User: The target is a PAAR domain-containing protein from Enterobacterales.

Target sequence: MARALACLGDKTSYGEIISATATWLEGSKAIARTGDKASCSKCNGYFEILASAQDWAEEGKACAATGDRVRCRCPDHYVYGSATQSTSTGTVL

Starting minibinder sequence: MSKKDKVKRFSKRLKKLMKDFSIDTAEKKLNKIVDDEDFLSSTVKNMRKNIINSVKIWKKMGKSEKEIAKMFKAHLKSIIRVAKMHA

Computed backbone of the complex, before any changes:
Amino acid sequence: MARALACLGDKTSYGEIISATATWLEGSKAIARTGDKASCSKCNGYFEILASAQDWAEEGKACAATGDRVRCRCPDHYVYGSATQSTSTGTVL
Amino acid sequence: MSKKDKVKRFSKRLKKLMKDFSIDTAEKKLNKIVDDEDFLSSTVKNMRKNIINSVKIWKKMGKSEKEIAKMFKAHLKSIIRVAKMHA
């Protein structure tokens, strides 16, 4: 099942994606990848996205997709990607 | 022709496009290479569209042709890798 890739500003369970460093774009929006972060309103900070979309990988760094975890202290912090054209069938990490 | 042979031909054509990159013709050449094949996944087809749009945006951002060529080449390597994975 295809999962939407996640862009700068996309919603997460407790925040939003605050950096997106991939050179893959969805429209004019940069796509987030390994090393990018999301905010968490419960932890009051910025935390790593555990990106899993290996099919879109760039320099060995997977892109973030819907369902990827944000590595904060919350056990249930997930990414909700907004991309409509950039979708992944890549494997979970 | 086997799917493995088709992927090999596709890869070879993309590698030639990387070597002979021209910002004025890259879109037309990439589209022809992708459109000539009947085995490519929707992921590869979406990546092709993304690359073409990205080149247009990079030009508007004022990126140099050398920098655009570098990013274009990197994205074509991703297309080749994904096409091989799905073969």

Model: All structures and binding outcomes here are computed predictions, with no experiment behind them.

User: What does I51F+V82L do in the first round?

Model: Predicted binding is weaker. In the starting binder, Ile51 on helix 3 rests against the target's Trp24, and Val82 on helix 4 against its Asp55. Both mutations add bulk and may crowd these contacts, but the variant has no reliable placement on the target. The start remains the running best.

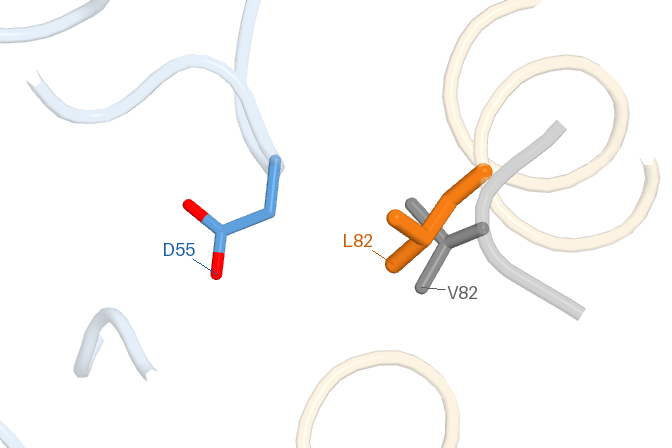
V82L beside target Asp55, with the old side chain gray, the new one orange and the target blue. Throughout, dashed lines are the polar contacts of just the one model drawn; only those that persist from model to model count as bonds in the text.

User: What about R81G?

Model: It is predicted to be deleterious. Arg81 on helix 4 hydrogen-bonds to the backbone of target Ala57. Glycine has no side chain to make that bond and tends to loosen helices, either of which could explain why no convincing complex emerges.

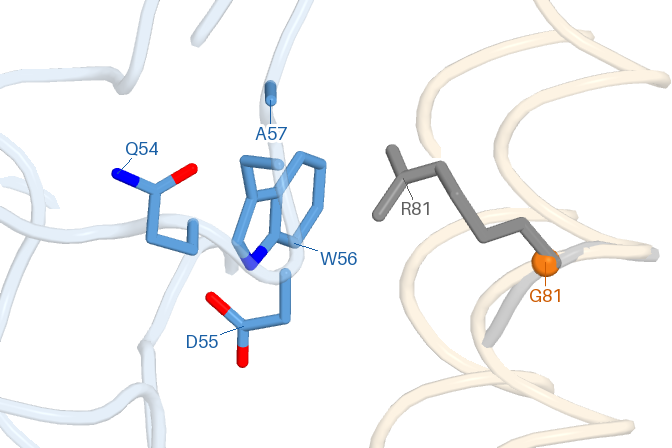
R81G near target Ala57, with the variant laid onto the earlier design's pose.

User: And M47K+H75Y?

Model: The pair is computed to be unfavorable. Met47 on helix 3 lies against the target's Trp24 and Trp56, while His75 on helix 4 touches Trp24 and hydrogen-bonds to target Thr23. The new contacts are uncertain, and the cause could be lysine's charge, tyrosine's size or both.

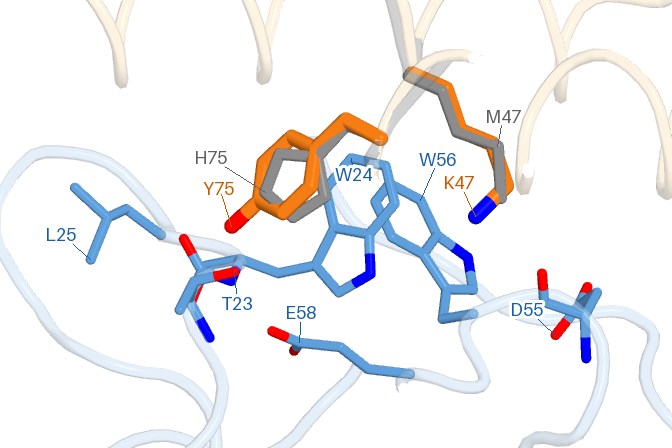
M47K+H75Y superimposed on the earlier pose, near target Thr23, Trp24 and Trp56.

User: How does H75Y do alone?

Model: Predicted binding is far weaker than for the start. No trustworthy pose shows why, but the larger ring probably cannot reproduce histidine's fit between the target's Thr23 and Trp24. The contacts don't explain why the loss is milder alongside M47K.

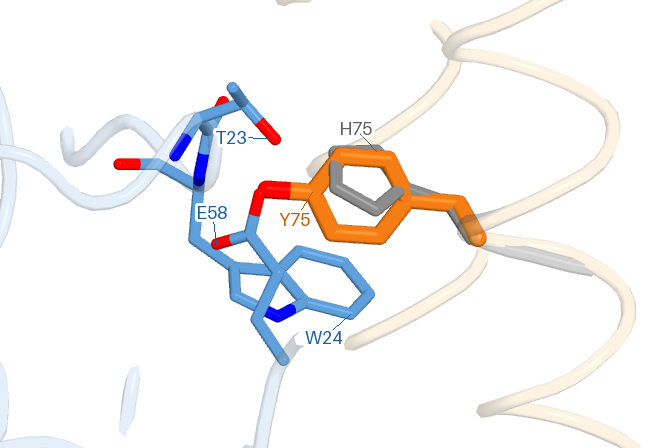
H75Y overlaid on the earlier pose beside target Thr23, Trp24 and Glu58.

User: What happens with T43L+M47I?

Model: This variant is expected to be a weaker binder. Thr43 on helix 3 only grazes the target around Asp55 and Thr89. Leucine removes its hydroxyl, and branched isoleucine may follow the target's two tryptophans less well than flexible Met47. The docking is uncertain, and neither mutation is isolated.

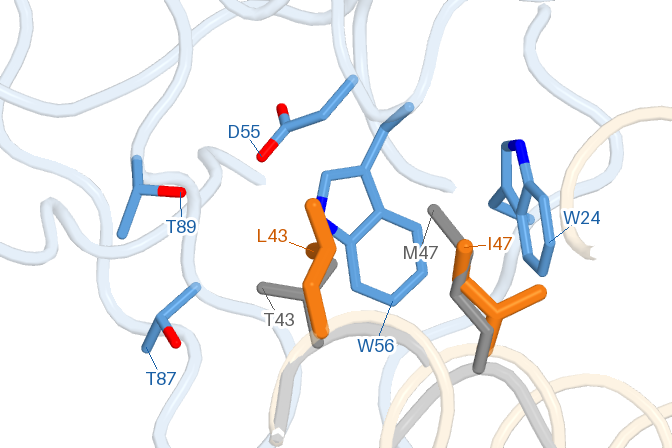
T43L+M47I placed on the earlier pose, with target Trp24, Trp56 and Thr89.

User: How about W58N+H75L?

Model: It is predicted to be deleterious. Trp58 on helix 3 brushes the target's Thr23 and Leu25, and asparagine offers much less surface. Leucine at 75 cannot keep histidine's hydrogen bond to Thr23. Either loss may matter, though the variant's own contacts are unresolved.

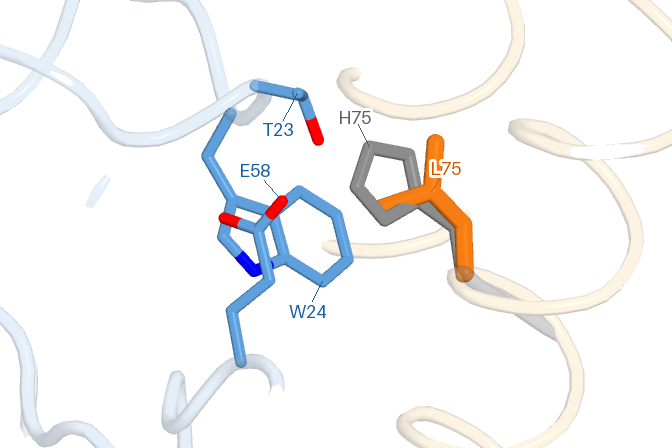
H75L near target Thr23 and Trp24, laid onto the earlier pose.

User: What does N50Q+I51F give?

Model: Weaker predicted binding, with no dependable pose. Asn50 on helix 3 sits against the target's Trp24 and Trp56 and hydrogen-bonds to its Leu25 backbone. Glutamine's extra carbon might push the amide out of register, while phenylalanine at 51 might crowd Trp24.

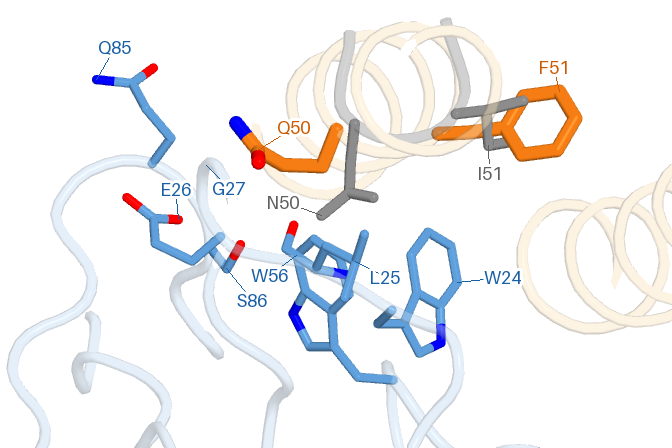
N50Q+I51F beside target Trp24, Leu25 and Trp56.

User: And H75F+R81F?

Model: These mutations are computed to be unfavorable together. Phenylalanine has no polar group to replace the hydrogen bonds from binder His75 to target Thr23 and from binder Arg81 to target Ala57. That is a plausible cause, although where the new rings sit is unclear.

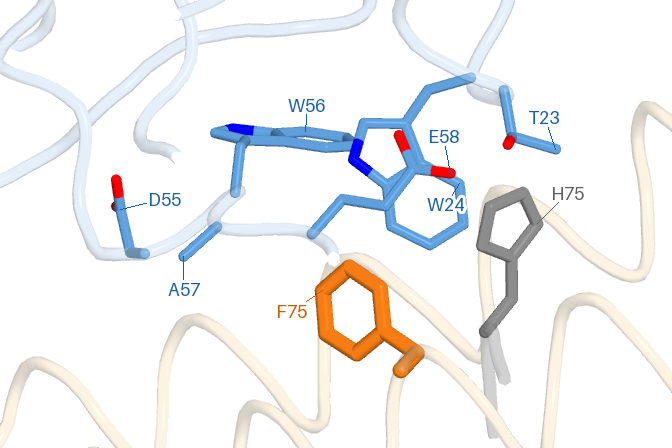
H75F with target Thr23, Trp24 and Glu58.

User: How does R81V+V82R fare?

Model: Predicted binding is weaker. Valine at 81 gives up the bond to the target's Ala57 backbone. Arginine at 82 could in principle pair with target Asp55, which Val82 touches, but there is no credible complex to support such a salt bridge.

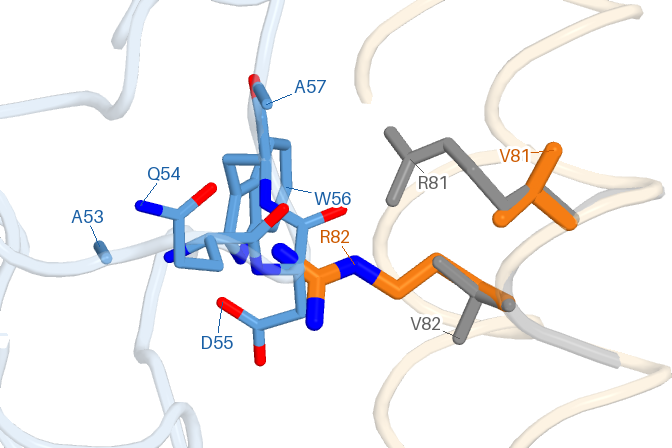
R81V+V82R superimposed on the earlier pose near target Asp55 and Ala57.

User: What about I51Y+S78T?

Model: The combination is predicted to be deleterious. Ile51 and Ser78 meet target Trp24 from helices 3 and 4 respectively. Enlarging both may leave its ring too little room, but the variant cannot be positioned reliably enough to tell.

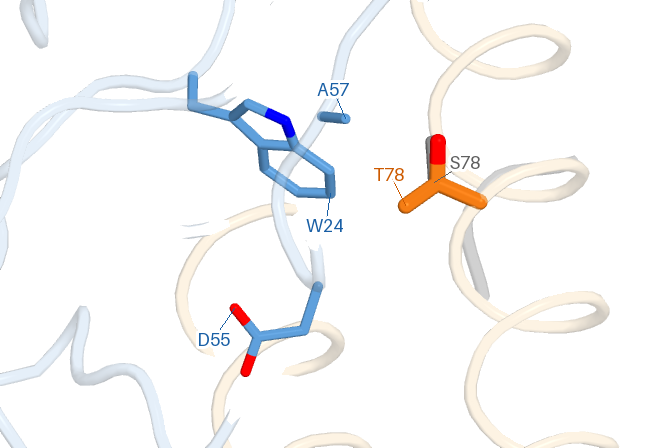
S78T beside target Trp24, Asp55 and Ala57.

User: What comes of M47I+I57L?

Model: It is expected to be a weaker binder. Ile57 on helix 3 lies along the target's Leu25, Gly27 and Ser28, and Met47 covers Trp24 and Trp56. Both replacements stay hydrophobic, which suggests that shape matters, though the new arrangement is uncertain.

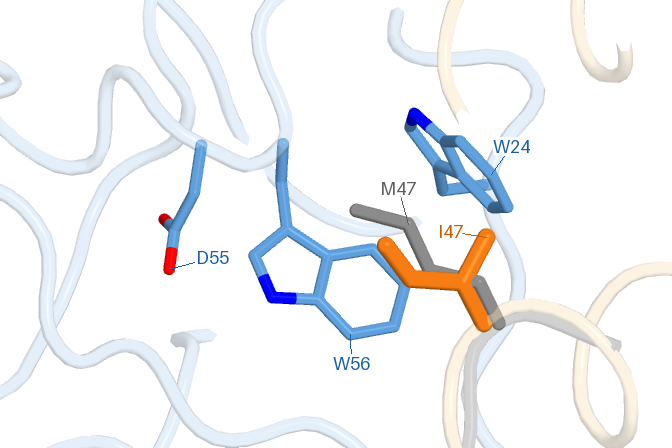
M47I overlaid on the earlier pose by target Trp24 and Trp56.

User: And M47F+I57Q, at the same positions?

Model: That is computed to be unfavorable, without a settled binding mode. A rigid ring at 47 may fit the target's tryptophans poorly, or polar glutamine at 57 may be a poor partner for its Leu25. The two effects cannot be separated.

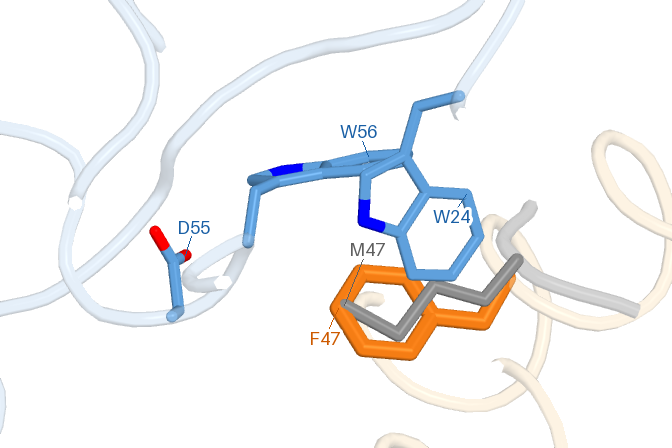
M47F next to target Trp24, Asp55 and Trp56.

User: What does N53S+S54E do?

Model: Predicted binding is weaker, so the start is still the running best. On helix 3, Asn53 and Ser54 make only glancing contact with target Gly27 and Leu25 respectively. A long, charged glutamate may be hard to accommodate there, but such faint contacts and an uncertain pose explain little.

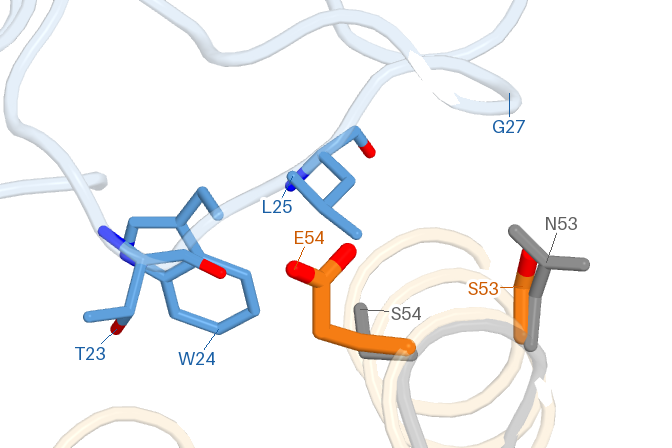
N53S+S54E placed on the earlier pose near target Leu25 and Gly27.

User: How about A74K+S78Q?

Model: The pair is predicted to be beneficial and becomes the running best. Ala74 on helix 4 has no steady partner, whereas Lys74 forms salt bridges with the target's Glu58 and Glu59. Gln78 keeps serine's contact with target Trp24, reaches Ala57 and hydrogen-bonds to the backbone of Gln54 and Asp55. Binder Arg81 loses its bond to Ala57. The charge pairing and new hydrogen bonds apparently outweigh that loss, though neither mutation can be credited alone.

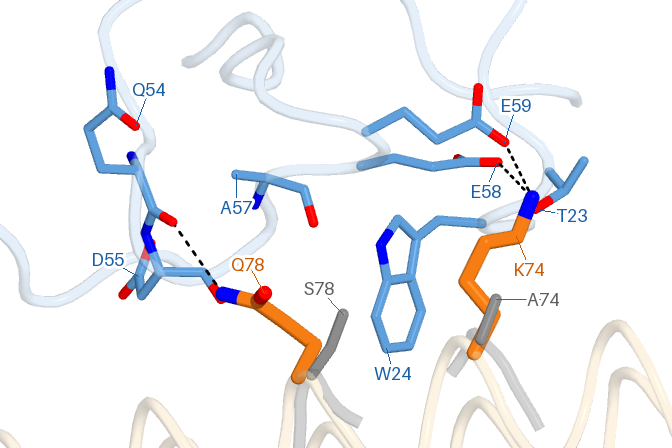
A74K+S78Q among target Trp24, Gln54, Asp55, Glu58 and Glu59.

User: What does I57V+W58Y do on that background?

Model: Predicted binding is stronger, and both mutations are carried forward. The smaller Val57 stays against target Leu25 but lets go of Gly27. Where Trp58 only skims the target's Thr23 and Leu25, Tyr58 settles against both and hydrogen-bonds to the Thr23 backbone. Binder Asn53 also gains a bond to the Gly27 backbone. Together, the slimmer side chains may let helix 3 fit this loop more closely.

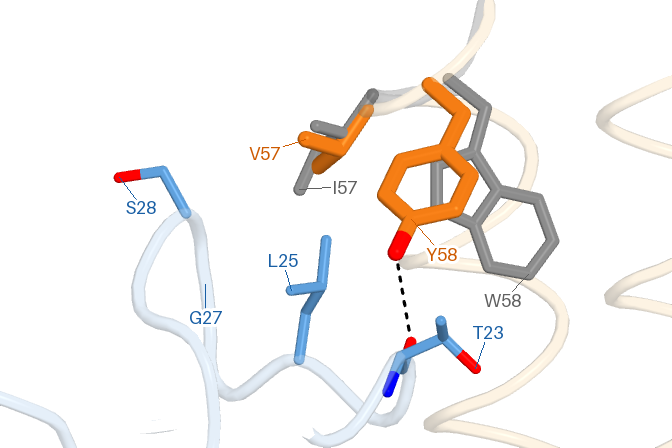
I57V+W58Y alongside target Thr23, Leu25 and Gly27.

User: And I51T?

Model: This is expected to be a far stronger binder, and it becomes the running best. Ile51 presses on target Trp24, while Thr51 hardly reaches it. Elsewhere, binder Ser54 now meets target Leu25, binder Met71 meets target Thr23, and binder His75 adds a hydrogen bond to the Thr23 backbone. In exchange, the binder's Tyr58 loses its contact and bond with Thr23, and its Thr43 comes away from Asp55.

Less bulk at 51 may let the target loop reseat, which would fit the unfavorable predictions for pairs containing I51F or I51Y. The contacts alone don't account for the size of the gain.

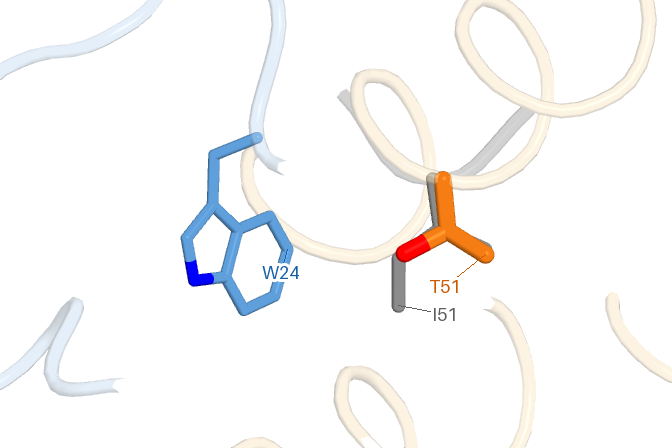
I51T beside target Trp24.

User: What happens with Y58I+K74R?

Model: It is predicted to be neutral, so the running best keeps Tyr58 and Lys74. Arg74 makes the same salt bridges as lysine with target Glu58 and Glu59, suggesting that either positive residue serves. Ile58 retains little of tyrosine's contact with target Leu25. Binder Ser54 gains a hydrogen bond to the Leu25 backbone while binder His75 loses its close fit against Thr23, and these shifts may cancel.

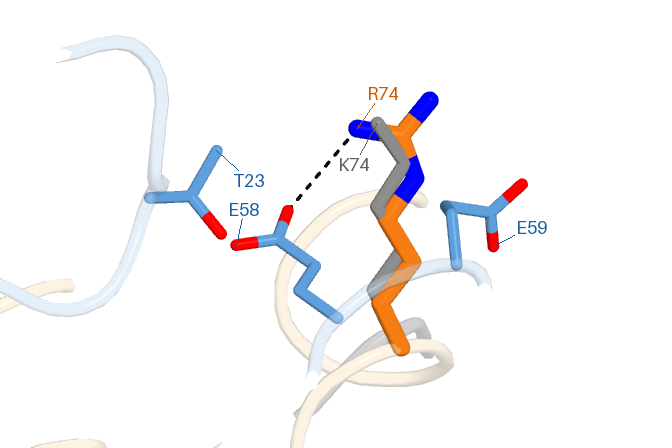
K74R with target Thr23, Glu58 and Glu59.

User: Which design ranks highest overall?

Model: The one carrying I51T+I57V+W58Y+A74K+S78Q. Its predicted binding is far stronger than the start's, and its interface is modelled with confidence.

Its sequence: MSKKDKVKRFSKRLKKLMKDFSIDTAEKKLNKIVDDEDFLSSTVKNMRKNTINSVKVYKKMGKSEKEIAKMFKKHLKQIIRVAKMHA

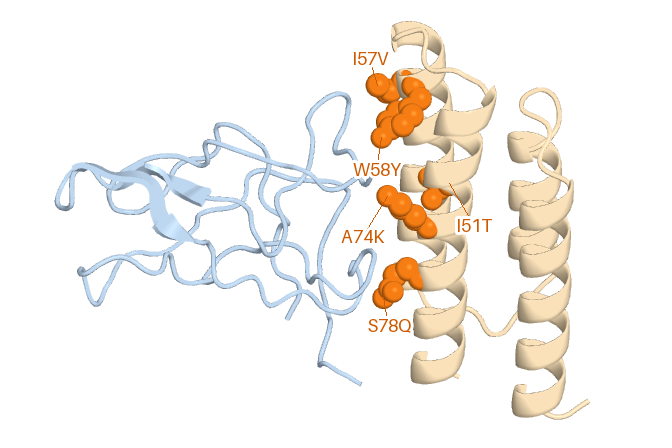
The whole final complex, with the target pale blue, the binder pale orange and side chains that differ from the start as orange spheres.

User: What does this target want from a binder?

Model: The predictions favor two helices that cover the hydrophobic side chains of the target's loops and hydrogen-bond to their backbone. On binder helix 3, flexible Met47 and the short amide of Asn50 lie against target Trp24 and Trp56. Binder Ser54, Val57 and Tyr58 surround target Leu25, while Asn50 and Asn53 bond to that loop's backbone. Position 51 does best with a small threonine, the only gain traced to a single mutation.

On binder helix 4, they favor histidine at 75 for target Thr23 and Trp24, and a positive residue at 74 for Glu58 and Glu59 together with glutamine at 78 for the Gln54 and Asp55 backbone. The binder's Val82 and Met85 add contacts with target Asp55 and Leu93.

The clearest thing to avoid is tyrosine at 75. Glycine at 81 is also computed to be unfavorable in the starting design, although Arg81's hydrogen bond is absent from the best one. Aromatic residues at 51, nonpolar ones at 75 and replacements for Met47 or Val82 are suspect too, with less certainty because each appears only in a pair.